# Substitutions in a nanobody directed at an ACT domain-containing protein

Target, an ACT domain-containing protein from Acidobacteriota (possibly one domain of it): MGKAKEFTVAIEDKPGALGRCFLALAAQGVNILAFQSYVEEGESLARMLVSDPATAKAVLGSQHMIFEETDVAVVRLAHSPGQVGRAASRLGEHQINVDYSYCGLEPGATQVLVVFGVDNLTKAANLLDQLASEEPFA

Starting nanobody: EVQLVESGGGLVQPGGSLRLSCVGSGRTDGIWRMGWYRQAPGQEPEFLARISPFGNTKYADSVKGRFTISRDLAKSTVYLQMDYLKPEDTAVYYCNAVLLHRLREAWGQGTQVTVSS

The two are predicted to dock like this:
């Protein structure tokens, strides 16, 4: 579980541009599992995890979007106080810097899906898998 | 990965013009922003201009009105048109690209511009 494909997409900073991107994905059956979106110096970016990366890549390409696909670390945690903090602290204890993070929902809403953008991906993924298997709250 | 190669530098008289080019090669499909910086001997590097894939531009106040950035997205190429050049524009000019991948940066090796009578 500890790794997933993330899309980073350049979005025009105009009303509706993010929605049009997501609706284009939805039209081909791609669900957004987690995302973050922000504006940096008048330019918009979106990062997302999706249910079907291969289809998402084809849709983004057919829409002539500027995007990048990369691997990120992920973990599923109980949806309760302290769980996200425990995961982030575990990475910090092992000197893994978190460049960005965001979260989404799992089906049934009993767990949170947390995404960490890190350089040492394999170490982070292993630590997060261990944390998820060790905690009584998982 | 992404390699950037600048060209178009040289010697020019005050008041003259130059057009710099920077061609990206390699994995260019993830390039987000491209831009230009310069560094004179004994000086800190200076931001000059940047352009997004959507055509949005930003300029440093020191060159606004004299320099124009443009790009050919299909060729992964960015240009800097420099007009009304002054001796203080003398520097090595560097091309820069910001990649969507973790917003990492790629840099060219630079091209010398010398403005002298």

The site was acidic and lay mostly on strands, with target A10, L45, I66, F67 and Y100 set among carboxylates such as E12, E41, E43, E68 and D99. The nanobody reached it with all three CDRs. Nothing was measured in the laboratory; the structures were predicted and every outcome was computed. Numbering is sequential along each chain, not by an antibody scheme, and residues belong to the nanobody unless marked as the target's.

(1) R50N with N56Y left predicted binding unchanged. In CDR2, R50 gave up its salt bridge and hydrogen bond to target E41, while Y56 hydrogen-bonded to target E12 instead of E43 and lay against both. Loss and gain may have cancelled. The starting sequence remained the working design.

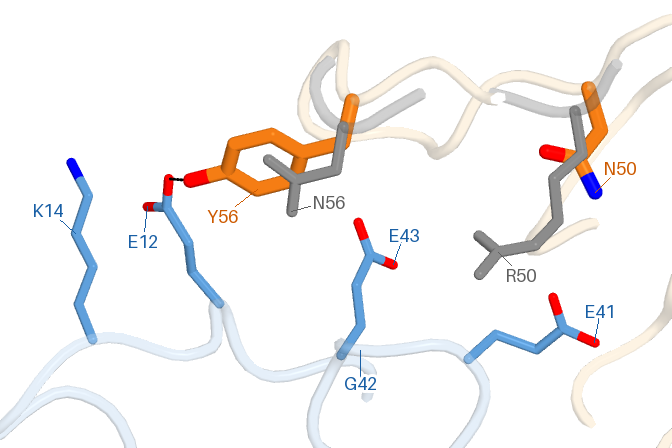
R50N and N56Y near target E12, E41 and E43, with old side chains gray, new ones orange and target residues blue. Throughout, dashed lines are the polar contacts of just the one model drawn; only those that persist from model to model count as bonds in the text.

(2) G30V with P53V ranked better and became the working design. G30 in CDR1 and P53 in CDR2 had only grazed the surface, whereas V30 rested on target E68 and V53 on target I66. The valines probably filled spare room, although their contributions were not separated.

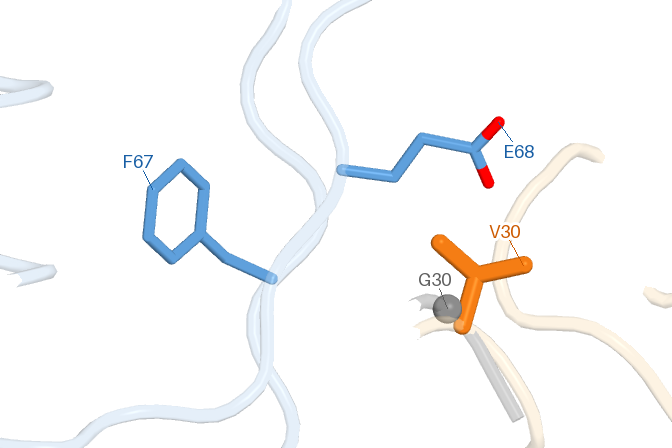
G30V beside target F67 and E68.

(3) L100R was predicted to bind far worse. This CDR3 leucine had nestled against target T8, I66, F67 and E68, and with arginine the nanobody could not be placed reliably. Despite the nearby glutamate, a long charged side chain seemed ill suited to this partly hydrophobic patch.

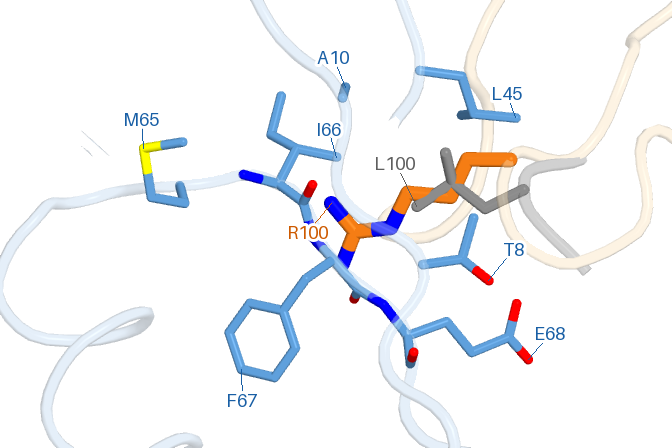
L100R laid onto the earlier design's pose, near target T8, I66, F67 and E68.

(4) V30Y with F54I scored far below the working design. V30 had touched target E68, and F54 in CDR2 had covered target A10, I11 and E12. The variant's binding mode was uncertain, and either added bulk at 30 or loss of the ring at 54 could have been responsible.

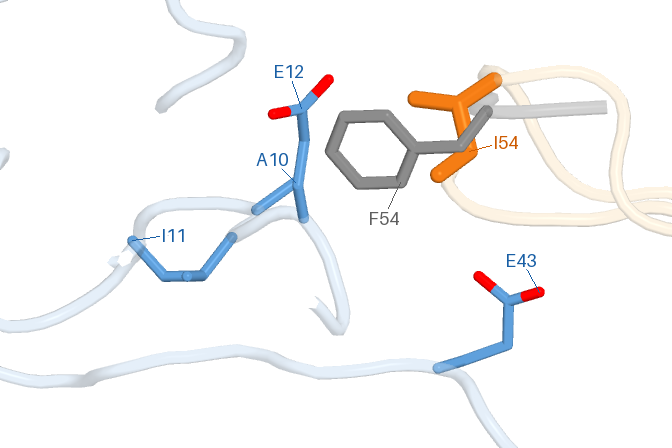
F54I with target A10, I11 and E12.

(5) R50P with F54S greatly reduced predicted binding, and no dependable complex emerged. The pair removed both the arginine bridging to target E41 and the ring over target A10 to E12. Proline may also have distorted the start of CDR2.

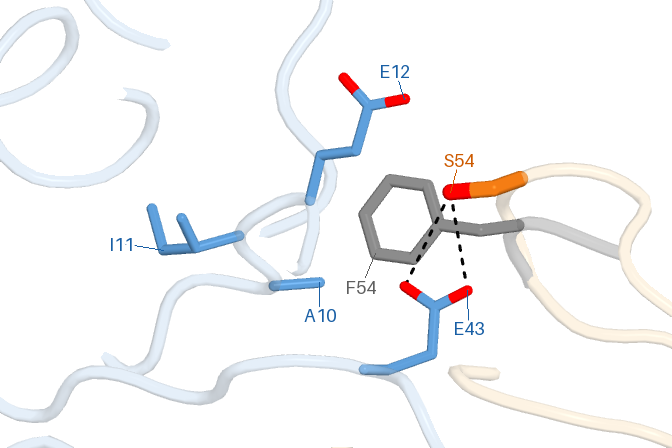
F54S with target A10, I11 and E12.

(6) H101R, in CDR3, ranked worse. Histidine had hydrogen-bonded to target T70 and, through the backbone, to target E68. Arginine kept the backbone bond and added a salt bridge to target E6 and hydrogen bonds to target R47, D71 and Y100. These richer contacts did not explain the decline.

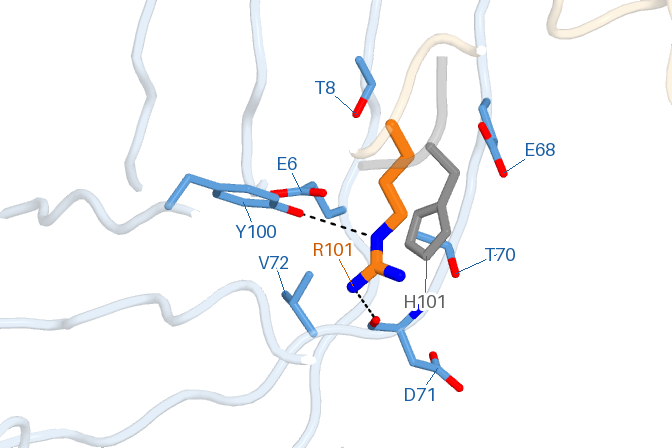
H101R among target E6, E68, T70, D71 and Y100.

(7) The variant carrying N56K and L100T was expected to be a much weaker binder, and its position on the target was unresolved. N56 had only brushed target E43, so suspicion fell more on the smaller, more polar threonine facing target I66 and F67, though neither substitution was isolated.

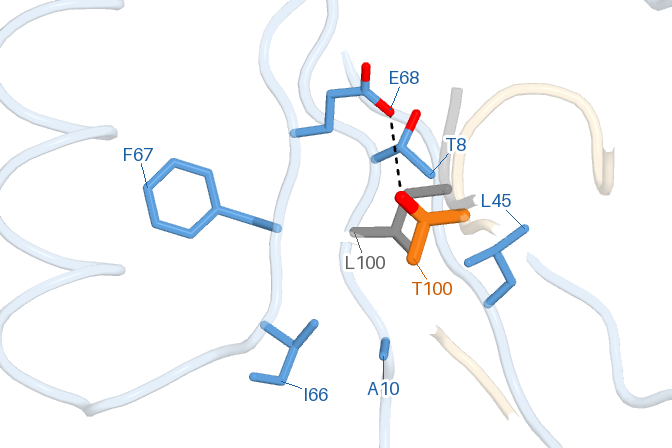
L100T facing target T8, I66, F67 and E68.

(8) R33Y with R102L improved predicted binding, and both were carried forward. In CDR3, R102 had formed salt bridges with target D99 and D119 and hydrogen bonds to the target backbone; L102 instead lay against target D99 and Y100. Nearby, R104 gained a salt bridge with target E68. In CDR1, R33 had made marginal contact and Y33 made none that persisted. Leucine against the target's tyrosine was a plausible source of the gain, but an indirect effect of Y33 remained possible.

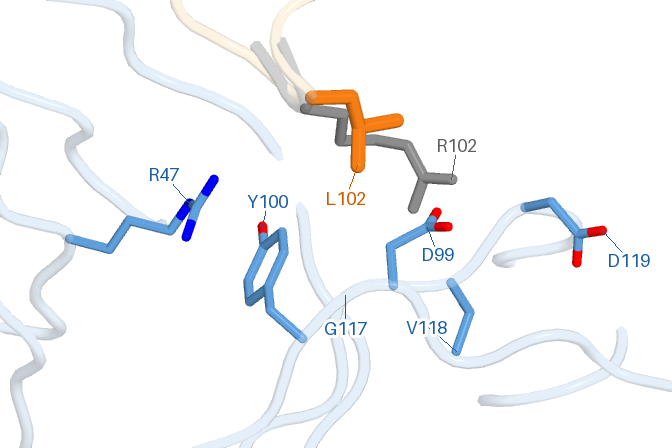
R102L near target D99, Y100 and D119.

(9) K58R with L100R ranked far worse than the new working design and gave no trustworthy arrangement. K58 in CDR2 had paired with target E41, and arginine preserved its charge. Losing leucine from target I66 and F67 was the likelier cause, given variant 3.

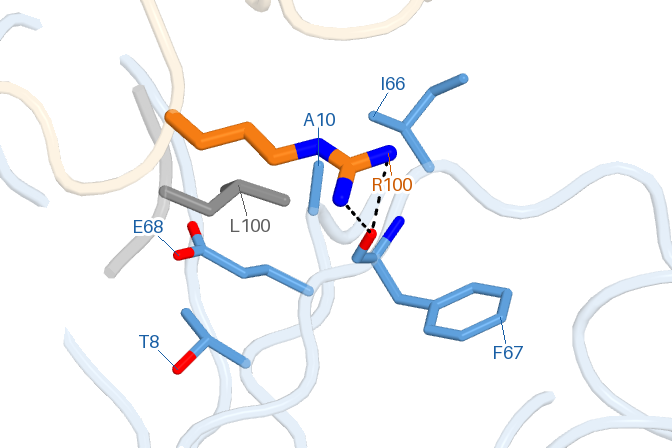
L100R with target T8, I66, F67 and E68.

(10) N56K with H101N was predicted to bind much worse. K56 traded a hydrogen bond to target E43 for a salt bridge with target D13 and a bond to the backbone of target G42. N101 kept the backbone bond to target E68 and reached target R47, but lost histidine's packing against target E68 and T70. That loss may have mattered, although K56 could have shared the blame.

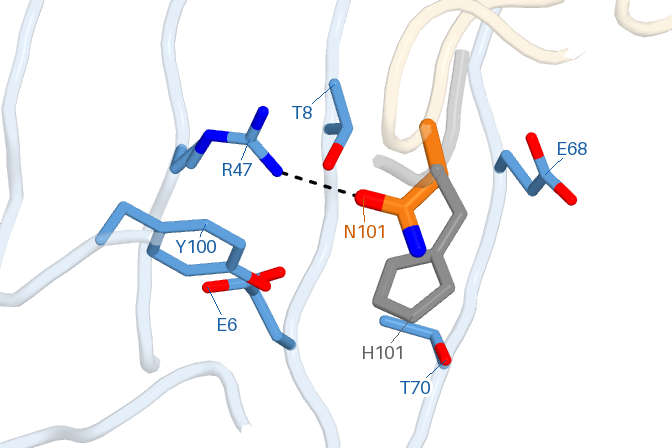
H101N near target R47, E68 and T70.

(11) R50K with F54L scored far below the working design. K50 retained the salt bridge to target E41 but lost the bond to its backbone and a bridge to target E43. L54 touched only target E12, leaving target A10 and I11. Preserving charge and hydrophobicity was apparently not enough when both side chains changed shape.

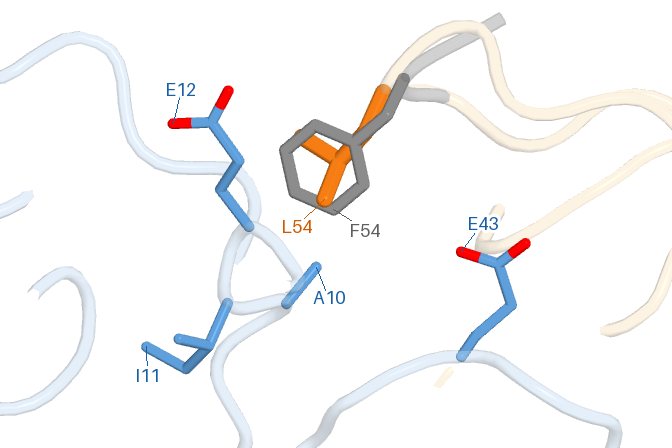
F54L beside target A10, I11 and E12.

(12) W32F with L99R ranked about the same and was not kept. In CDR1, F32 held tryptophan's contacts with target E43 and L45 and added target A10. In CDR3, L99 had lacked a stable partner, whereas R99 formed a salt bridge with target E68. However, R104 lost its own bridge to that glutamate, and R50 and K58 lost theirs to target E43 and E41, respectively.

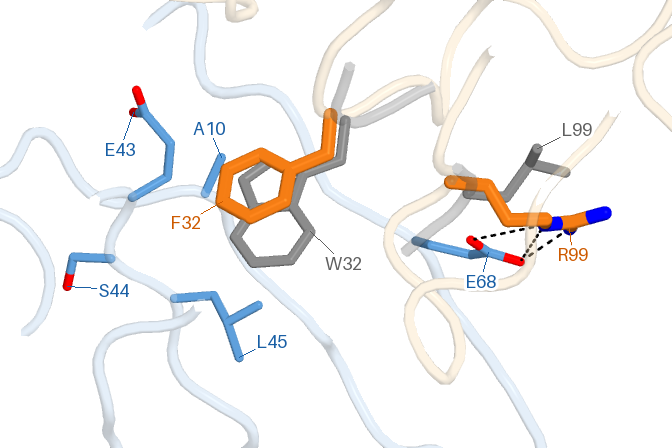
W32F and L99R with target A10, E43, L45 and E68.

(13) With L102H and R104Y, predicted binding fell sharply. H102 only skimmed target D99 and Y100, where leucine had packed, and Y104 found no lasting contact to replace the salt bridge with target E68. H101 also stopped packing against that glutamate, suggesting that this stretch of CDR3 had loosened.

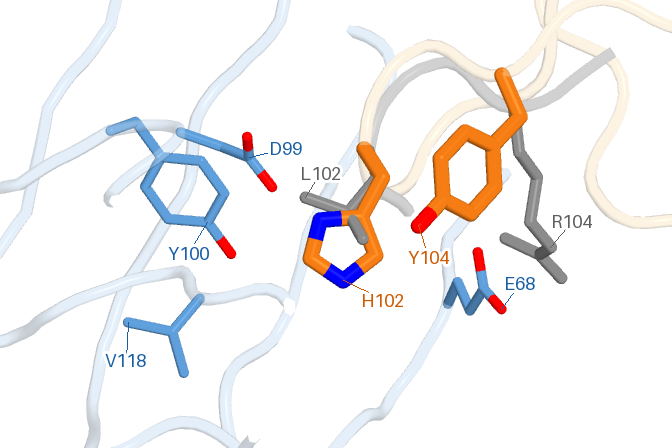
L102H and R104Y near target E68, D99 and Y100.

(14) L100A was expected to give a far weaker binder, and the complex could not be modelled with confidence. Alanine shortened the side chain without adding charge, implying that leucine's bulk against target T8, I66, F67 and E68 was itself important.

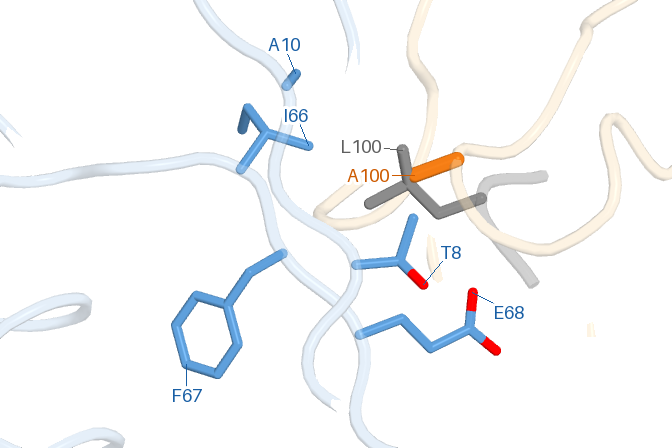
L100A facing target T8, I66, F67 and E68.

(15) F54Y scored level with the working design, which kept F54. Tyrosine covered target A10, I11 and E12 as before and added a hydrogen bond to the backbone of target A10, while R50 lost its bridge to target E43. The ring appeared to be what counted, with no net benefit from the hydroxyl.

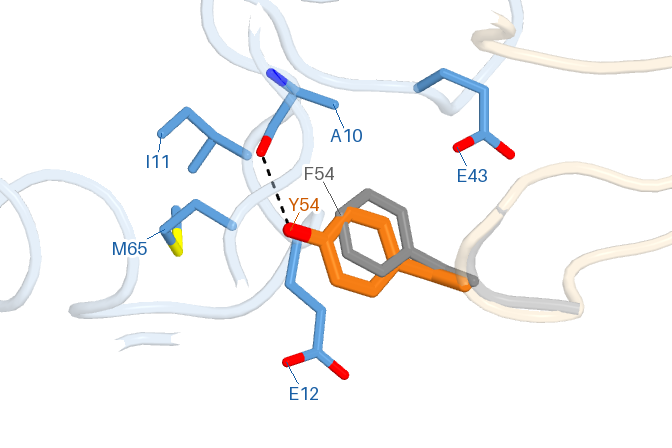
F54Y with target A10, I11 and E12.

(16) F54K ranked far worse. Lysine left target A10 and I11 and scarcely reached target E12. In addition, S52 lost its hydrogen bond to target E43, and L100 its contact with target T8. Even among acidic neighbours, a positive charge seemed unable to replace a flat aromatic surface.

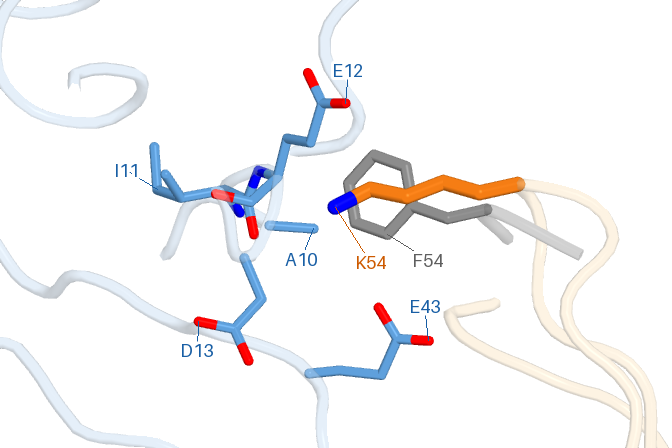
F54K near target A10, I11, E12 and E43.

(17) W32F alone was predicted to bind better and was retained. F32 again added target A10 to its contacts with target E43 and L45, while H101 gained packing against target Y100 and L103 against target E40. The smaller ring may have let the nanobody settle closer. By comparison, L99R had apparently offset this benefit in variant 12, perhaps by competing with R104 for target E68.

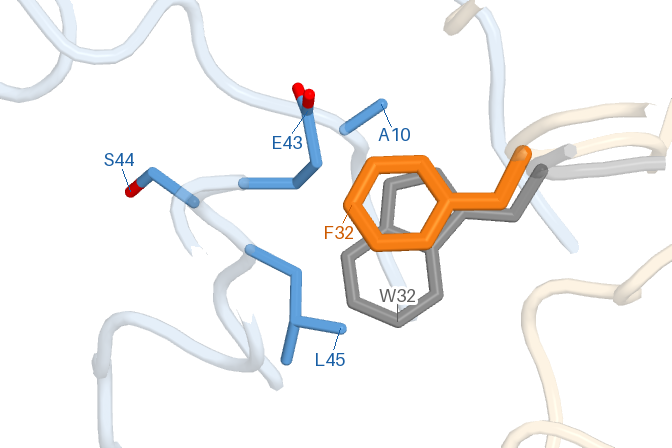
W32F beside target A10, E43 and L45.

The best design carried G30V, W32F, R33Y, P53V and R102L. It ranked far better than the start, and its interface was predicted with confidence.

Final nanobody: EVQLVESGGGLVQPGGSLRLSCVGSGRTDVIFYMGWYRQAPGQEPEFLARISVFGNTKYADSVKGRFTISRDLAKSTVYLQMDYLKPEDTAVYYCNAVLLHLLREAWGQGTQVTVSS

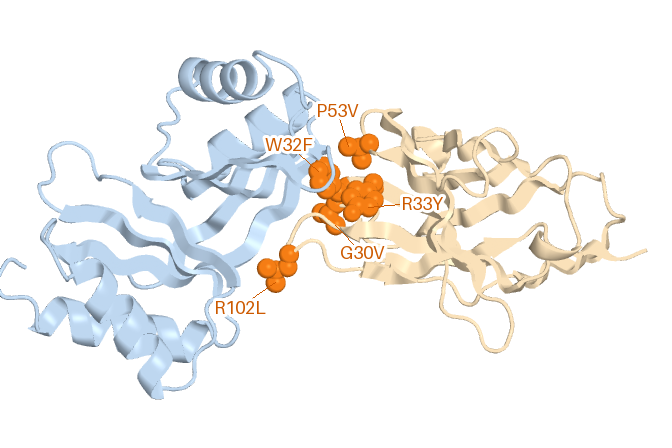
The final complex, with the target pale blue, the nanobody pale orange and side chains that differ from the start as orange spheres.

Although the site was acidic, the predictions favored well-fitted nonpolar side chains. The clearest preferences were for leucine at 100, against target T8, I66, F67 and E68, and for phenylalanine or tyrosine at 54, over target A10 to E12. Phenylalanine was preferred to tryptophan at 32, beside target A10 and L45, and histidine to arginine at 101, along target E68 and T70. Valines at 30 and 53 were favored as a pair, as was leucine at 102 with tyrosine at 33. Polar links from R50, S52 and R104 to target E41, E43 and E68, respectively, completed the modelled interface, though none was tested alone. The predictions argued against shrinking or charging position 100, removing the ring at 54, and adding positive residues merely to gain salt bridges.